# Nanobody variants against a NIPSNAP family protein from Cyclobacteriaceae

Target: MKTLFGSLLLLFLSFSLWAQEQQPLENSTYYELRIYTAHPGKLQDLVKRFENHTRFLFEKAGMKNIAYFLPNDPNENKLYYILGYPDKESRDPMWQKFLNDPDWKKAYEESRKNGPLVQSIQEIYMVPAPGLNEKAISGTSGIFQLRTYTCFDNKLPDLEKRFKNHTQDLFAKQGLVNYPYFETVEKDGSQPKLVYLLGHQDLESFEQAFSNFIKDPDWIKARDESEKNGKIVERVDAVFLKTLPFSPLK

Starting nanobody, numbered sequentially: QVQLQESGGGLVQPGGSLRLSCAASGLTERIGFASWYRQAPGKERELVATTGPRGGPPQYADSVKGRFTISRDNAKNTVSLQMNSLKPEDTAVYYCNLYAMTLSTARFYWGQGTQVTVSS

Computed backbone of the complex, before any changes:
């Protein structure tokens, strides 16, 4: 409905709606979580290379920067980041374009003048988890937990149904912020894992909120109902992360 | 490897008392919060008691309020459940559960369970 009431108020509302409609998974159908382990003493040089060079060269090659994190523990020597691709078939050509870019070669060689930066890289391929990214993400978090669920055989659909119908809302009830949800793409064709980010103001607030979630009678009821035919989750791996200043997702 | 060992279970008369203990060996993480669960034959596992994180107040299932007390000894990395005025309905396997944290990680650990039987 286009009515011209009070131009200043309409502009303010339009700006707010546009800011809230930014979607972190927009325009990508395939994703990659990359975890770099830096050599001792080299993490800051690695981060500077990303801040000043790599993230721009990814975009030049057609990749989308989704998120950049460091571990909450400052003694951990790792960089976590997520890239988006238009589709699975685009990933390798875009990396080839990036690796062959003379600007990348120059930045790479300069950053290594005092020795190599990266000890190892873990690559985790992912797609959006079906039906779990339909709600808008709002807010900025001071701490994130990257959570990876391994389900018993054939139980992932039960887990995702519980998240869609209960868990995401029950997290939000306690002030935990739902960020993007993914399924892994396993090389051997095995059942995907569920991977997602959960946010809060700080570590202490996260711990309190998660404790309140575990105690919530609505959660206990949902878990018990979903597991009437057996356990769903075999293992949860969780790591605390903080965004870097240049991370698009915050 | 982290192992949780429960102790203090056994057979007791209605109205009696038991004290369960959970000791963590190999634990390098901080205990954020701890819980006791129970499971009777043919029933779902239920939450009985939980500590508050960082020394906050504990919480209890309605069926045990006023009878059970959860406590923790941070120096010994132990969690206890004092169970008074026991009823036949309290018969179950009791499991210790710890939410353990570092600055960068978090995970749950489960004990193997200890049997509590309340019968005349």
């Amino acid at each position: 409905m286009k009515t011209l009431f009070g131009s200043l108020l309409l502009l303010f509302l339009s700006f707010s709606l546009w800011a809230q409609e930014q979607q972190p998974l927009e325009n990508s159908t395939y994703y990659e979580l990359r975890i770099y382990t830096a050599h001792p003493g080299k993490l800051q040089d690695l981060v500077k290379r990303f801040e000043n060079h790599t993230r721009f060269l990814f975009e030049k090659a057609g990749m989308k920067n989704i998120a950049y994190f460091l571990p909450n523990d400052p003694n951990e020597n790792k960089l976590y980041y997520i890239l988006g691709y238009p589709d699975k078939e685009s990933r390798d050509p875009m990396w080839q374009k990036f690796l062959n870019d003379p600007d990348w070669k120059k930045a790479y060689e300069e950053s290594r003048k005092n020795g190599p930066l990266v000890q190892s890289i873990q690559e985790i391929y992912m797609v959006p988890a079906p039906g779990l990214n339909e709600k808008a993400i709002s807010g900025t978090s001071g701490i994130f937990q990257l959570r990876t669920y391994t389900c018993f055989d054939n139980k992932l659909p039960d887990l995702e149904k519980r998240f869609k119908n209960h868990t995401q809302d029950l997290f939000a009830k306690q002030g935990l912020v739902n960020y993007p949800y993914f399924e892994t793409v396993e090389k051997d064709g095995s059942q995907p894992k569920l991977v997602y980010l959960l946010g809060h103001q700080d570590l202490e607030s996260f711990e309190q909120a998660f404790s309140n979630f575990i105690k919530d009678p609505d959660w206990i009821k949902a878990r018990d109902e979903s597991e009437k035919n057996g356990k769903i989750v075999e293992r949860v791996d969780a790591v605390f992360l903080k965004t870097l200043p240049f991370s698009p997702l915050k | 490897q982290v192992q949780l060992q429960e102790s203090g279970g056994g057979l007791v008369q209605p109205g009696g008392s038991l004290r369960l203990s959970c000791a963590a060996s190999g634990l390098t993480e901080r205990i954020g919060f701890a819980s006791w669960y129970r499971q009777a034959p043919g029933k779902e596992r239920e939450l009985v008691a939980t500590t508050g994180p960082r020394g906050g107040p504990p919480q209890y299932a309605d069926s045990v309020k006023g009878r059970f007390t959860i406590s923790r000894d941070n120096a010994k990395n132990t969690v206890s459940l004092q169970m008074n005025s026991l009823k036949p309905e309290d018969t179950a396997v009791y499991y210790c559960n710890l939410y353990a944290m570092t600055l960068s990680t978090a995970r749950f650990y489960w004990g193997q369970g200890t049997q509590v039987t309340v019968s005349s």

All structures and effects on binding were computed, not measured.

## Contacts around target Glu207 and Phe210

The first variant combined p.Arg30Tyr and p.Gly52Ser. Binder Arg30 had formed a salt bridge with target Glu207, while Gly52 had no stable contact. Here the edits sharply lowered predicted binding. No reliable pose emerged, possibly because tyrosine cannot replace the positive charge.

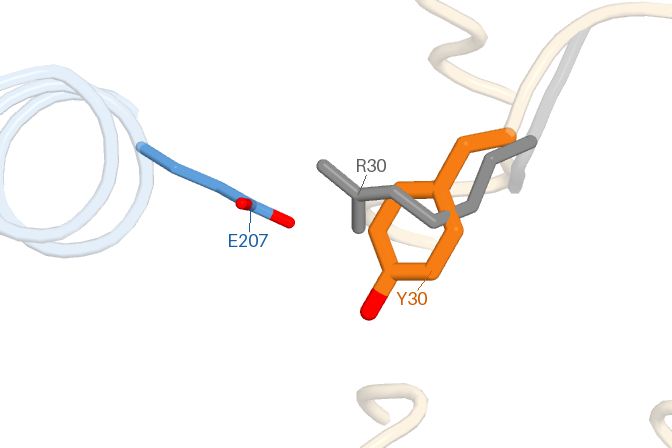
The p.Arg30Tyr edit, overlaid on the earlier pose near target Glu207, with the old side chain gray, the new orange and target residues blue. Dashes in these pictures mark polar contacts in a single prediction; the text follows the consensus of the predictions, so the two can differ.

Next, p.Pro57Ile changed a residue without lasting contacts, and p.Tyr99Lys replaced one that hydrogen-bonded to target Gln145 and lay against Phe210. With these edits, engagement was expected to be severely impaired. The complex could not be placed confidently; lysine may be poorly suited to an aromatic neighbour.

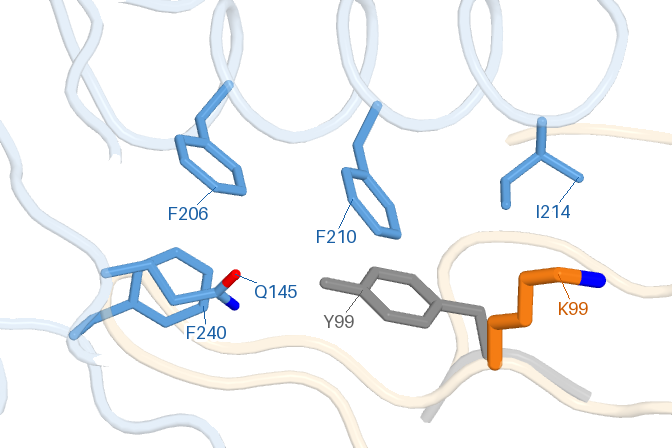
The p.Tyr99Lys edit, overlaid on the earlier pose near target Gln145 and Phe210.

The edits p.Pro53Gly and p.Phe108Glu removed rings that rested on target Glu207, Gln208 and Ser211, and on Phe210 and Ile214, respectively. This pair hurt predicted binding badly. The pose was uncertain, plausibly because glycine loosened CDR2 or glutamate put charge against a hydrophobic patch.

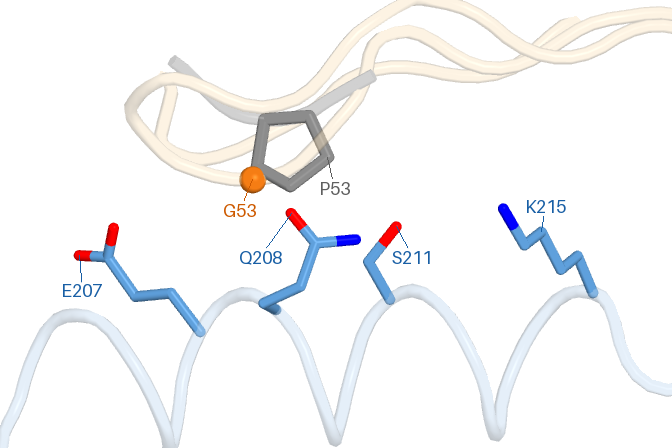
The p.Pro53Gly edit beside target Glu207, Gln208 and Ser211.

The same proline was changed by p.Pro53Ile, alongside p.Arg54Asn. Binder Arg54 had touched target Glu204 and paired with Glu207. Here modelled binding fell steeply. No dependable pose remained, and either the altered loop shape or the lost charge could have been responsible.

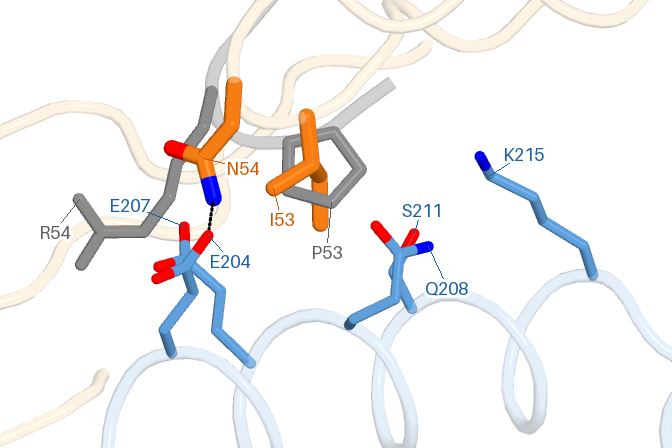
The p.Pro53Ile and p.Arg54Asn edits near target Glu204, Glu207 and Ser211.

The binder's salt bridge from Arg30 was revisited by p.Arg30His, with p.Thr50Pro replacing a contact to target Lys215. Once the binder took on both, predicted engagement was greatly impaired. Its placement was unresolved. Histidine, like tyrosine, is mostly uncharged, although proline may also have distorted the strand entering CDR2.

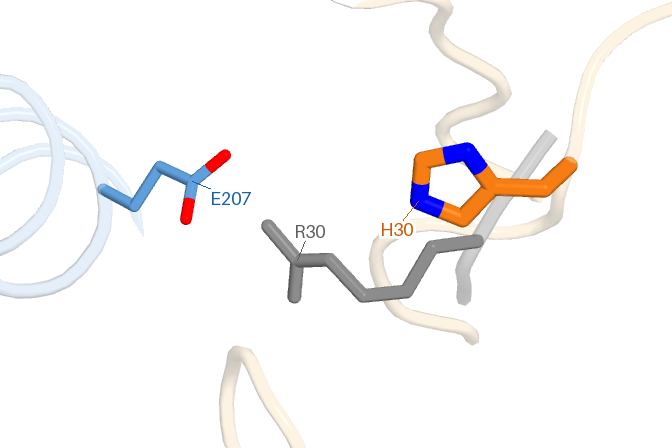
The p.Arg30His edit beside target Glu207.

Another variant carried p.Gly32Ser, p.Tyr99Phe and p.Phe108Leu. Binder Gly32 had only grazed target Glu207, while Tyr99 and Phe108 both met Phe210. These edits helped predicted binding, and the variant became the current lead.

Binder Ser32 hydrogen-bonded to target Glu207. Phe99 kept target Phe210 but lost the Gln145 bond, and Leu108 retained only Ile214. In the framework, Tyr37 gained a hydrogen bond to the target's Ile214 backbone, and Glu44 no longer crowded the like-charged target Asp224, although Arg45 approached target Arg223. The added bonds may have helped, but no edit was isolated.

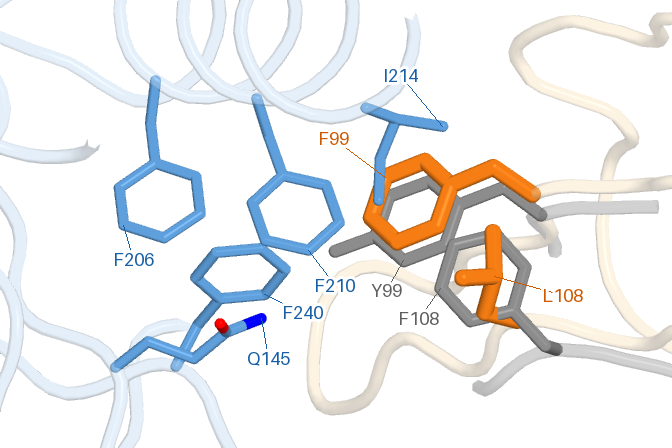
The p.Tyr99Phe and p.Phe108Leu edits near target Gln145, Phe210 and Ile214.

## CDR3 and neighbouring loop contacts

The edits p.Ser32Asp, p.Leu103Gln and p.Leu108Thr followed. Binder Ser32 had bonded to target Glu207, and Leu108 had met Ile214. Leu103 had touched target Asp73 and bonded through its backbone to Asn72. Here predicted binding dropped far below the current lead's. No trustworthy pose was found; aspartate probably repelled target Glu207, and both leucine replacements reduced hydrophobic surface.

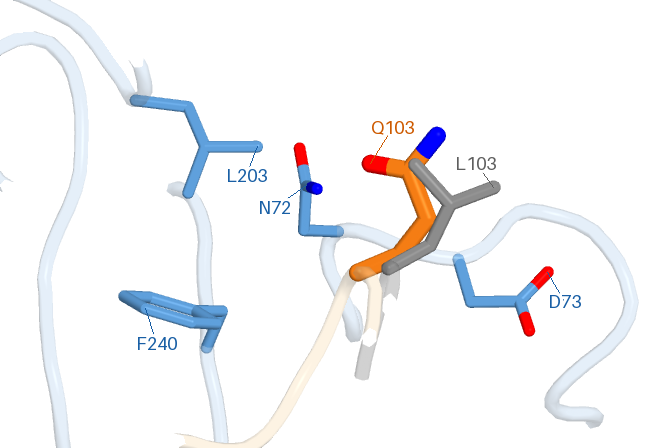
The p.Leu103Gln edit, overlaid on the earlier pose near target Asn72 and Asp73.

The combination p.Arg54Lys, p.Phe99Asp and p.Leu103Phe altered the current lead's salt bridge to target Glu204, its packing with Phe210 and its contact with Asp73, respectively. With all three, engagement was expected to be much weaker. The binding geometry was undetermined. Lysine preserved the charge at binder position 54, so aspartate beside target Phe210 was a likelier cause, though the bulkier Phe103 may have contributed.

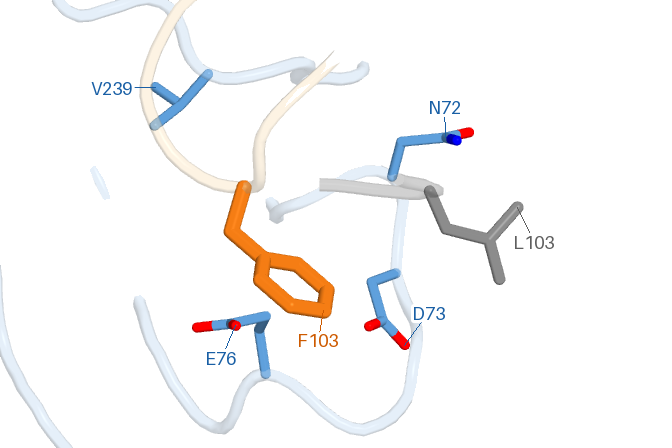
The p.Leu103Phe edit, overlaid on the earlier pose near target Asn72, Asp73 and Glu76.

In the next variant, p.Pro53Gly removed the proline lying along target Glu207, Gln208 and Ser211, while p.Phe99Tyr restored a hydroxyl to the ring beside Phe210. The pair hurt predicted binding. Binder Tyr99 regained its bond to target Gln145, but Gly53 merely brushed Gln208, suggesting that the bond did not compensate for the lost packing.

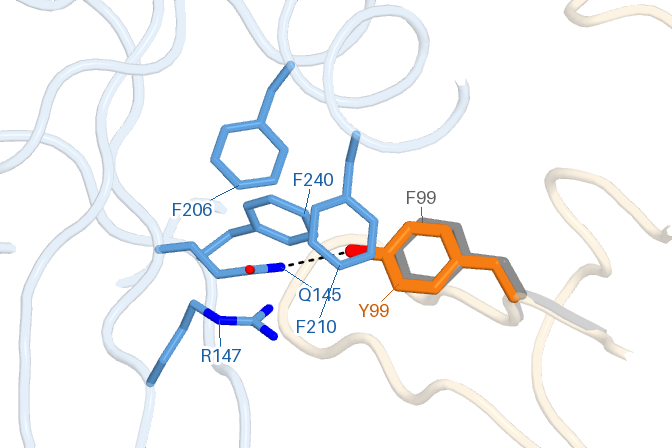
The p.Phe99Tyr edit near target Gln145 and Phe210.

The p.Phe99Tyr edit was then paired with p.Ser32Asn, which replaced the hydroxyl bonded to target Glu207. Here computed binding fell sharply. No pose was credible. Since binder Tyr99 had been compatible with a defined pose before, Asn32 was the stronger suspect, perhaps being too large for the site.

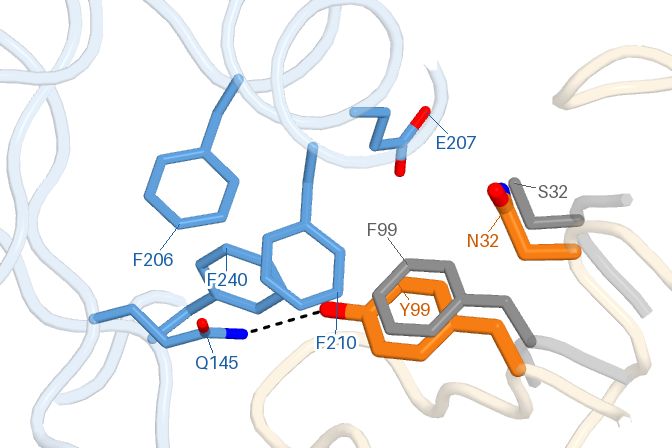
The p.Phe99Tyr and p.Ser32Asn edits near target Gln145, Glu207 and Phe210.

The edits p.Gly55Arg and p.Thr102Ser changed peripheral residues: binder Gly55 had no persistent contact, and Thr102 scarcely reached target Phe240. With both, predicted engagement was enhanced, and this variant became the current lead.

Neither new side chain added a contact. Elsewhere, binder Thr50 and the Gly52 backbone gained hydrogen bonds to target Lys215, and Ser104 met Asp73, while Gln59 lost its Lys215 bond and Arg54 its packing. The benefit may have come indirectly from loop adjustments.

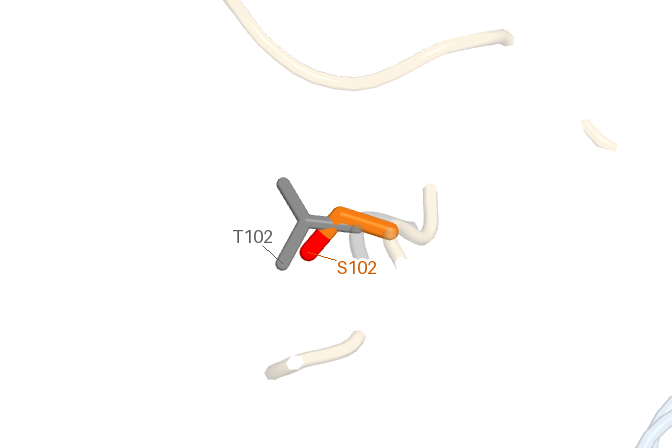
The p.Thr102Ser edit, with no target residue near enough to draw.

## Target Ile214 and the strand around Ala238

The p.Phe33Leu edit replaced a ring resting on target Ser211 and Ile214, while p.Thr105Ser changed a residue hydrogen-bonded to the target's Ala238 backbone. Together they did considerable harm to predicted binding. Binder Leu33 kept both contacts and added target Lys215, but Ser105 lost its bond, as did Thr50 and Gly52 with Lys215. Threonine's methyl group may have held the hydroxyl in position.

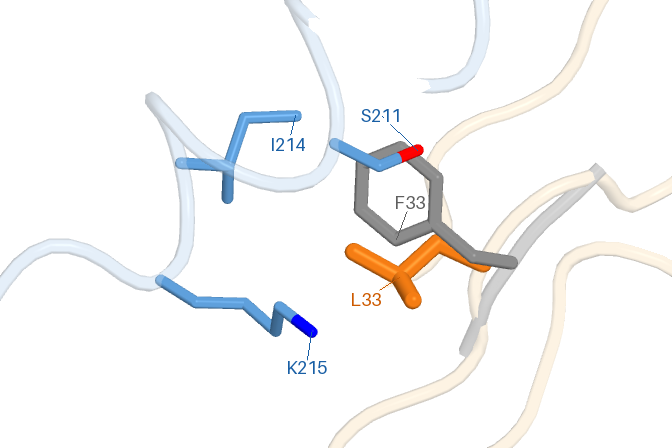
The p.Phe33Leu edit beside target Ser211, Ile214 and Lys215.

The p.Phe33Leu edit was also combined with p.Asn97His, at a residue in marginal contact with target Ile214. Here predicted binding rose, and both edits entered the current lead.

Binder Leu33 again spanned target Ser211, Ile214 and Lys215, while His97 remained marginal. Binder Phe99 gained target Ile214, and Arg107 bonded to the Val236 backbone, although Tyr37 and Thr50 lost hydrogen bonds. The contrast with the preceding variant suggested that Ser105 had been costly, that His97 helped indirectly, or both.

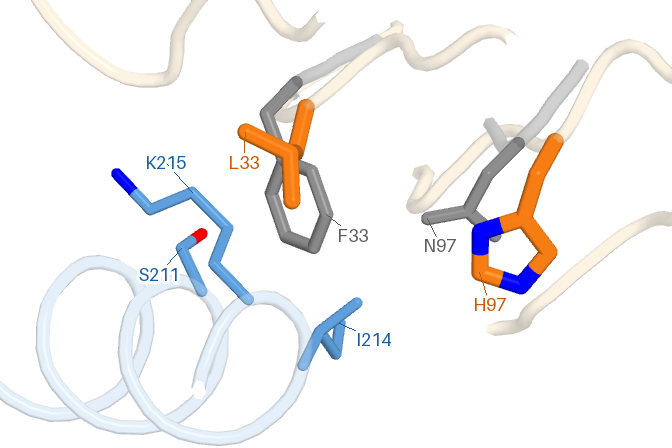
The p.Phe33Leu and p.Asn97His edits near target Ser211, Ile214 and Lys215.

The edits p.Ser104Glu and p.Leu108Val came next. Binder Ser104 had touched target Asp73 and shared a backbone hydrogen bond with Phe240, while Leu108 had contacted Ile214. With these edits, engagement was expected to be strongly impaired. No convincing pose formed. Glutamate may have been repelled by target Asp73 and Glu76, and valine may have been too short.

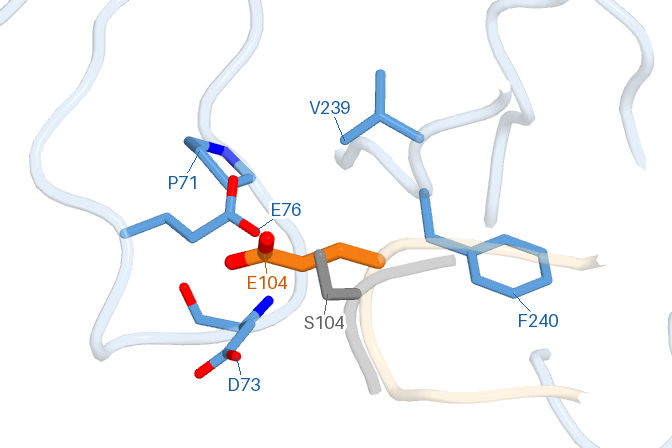
The p.Ser104Glu edit, overlaid on the earlier pose near target Asp73, Glu76 and Phe240.

## The interface as a whole

The best design carried p.Gly32Ser, p.Phe33Leu, p.Gly55Arg, p.Asn97His, p.Tyr99Phe, p.Thr102Ser and p.Phe108Leu. Its interface was modelled confidently, and its predicted binding far exceeded that of the starting nanobody.

Final sequence: QVQLQESGGGLVQPGGSLRLSCAASGLTERISLASWYRQAPGKERELVATTGPRRGPPQYADSVKGRFTISRDNAKNTVSLQMNSLKPEDTAVYYCHLFAMSLSTARLYWGQGTQVTVSS

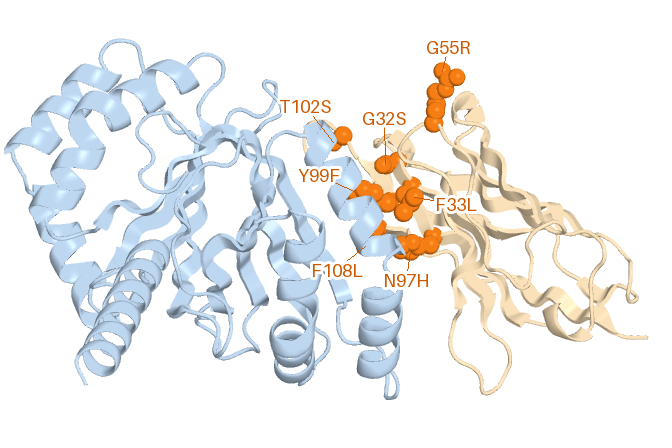
The final complex, with the target pale blue, the binder pale orange and side chains differing from the start as orange spheres.

Although edits were never tested singly, the predictions favored consistent features. Target Glu207 was best served by a positive Arg30 and a small hydrogen-bond donor, Ser32, with Pro53 lying along the same helix. Target Phe210 and Ile214 suited hydrophobic side chains, supplied by binder Leu33, Phe99 and Leu108. Along target Val236 to Phe240, CDR3 provided packing through Met101 and Ala106, hydrogen bonds through Ser104, Thr105 and Arg107, and a salt bridge from Arg107 to target Asp237.

The predictions disfavored variants with acidic residues at binder positions 32 or 104, charge at 99 or 108, side chains smaller than leucine at 108, or replacements for Arg30, Pro53, Arg54, Leu103 or Thr105.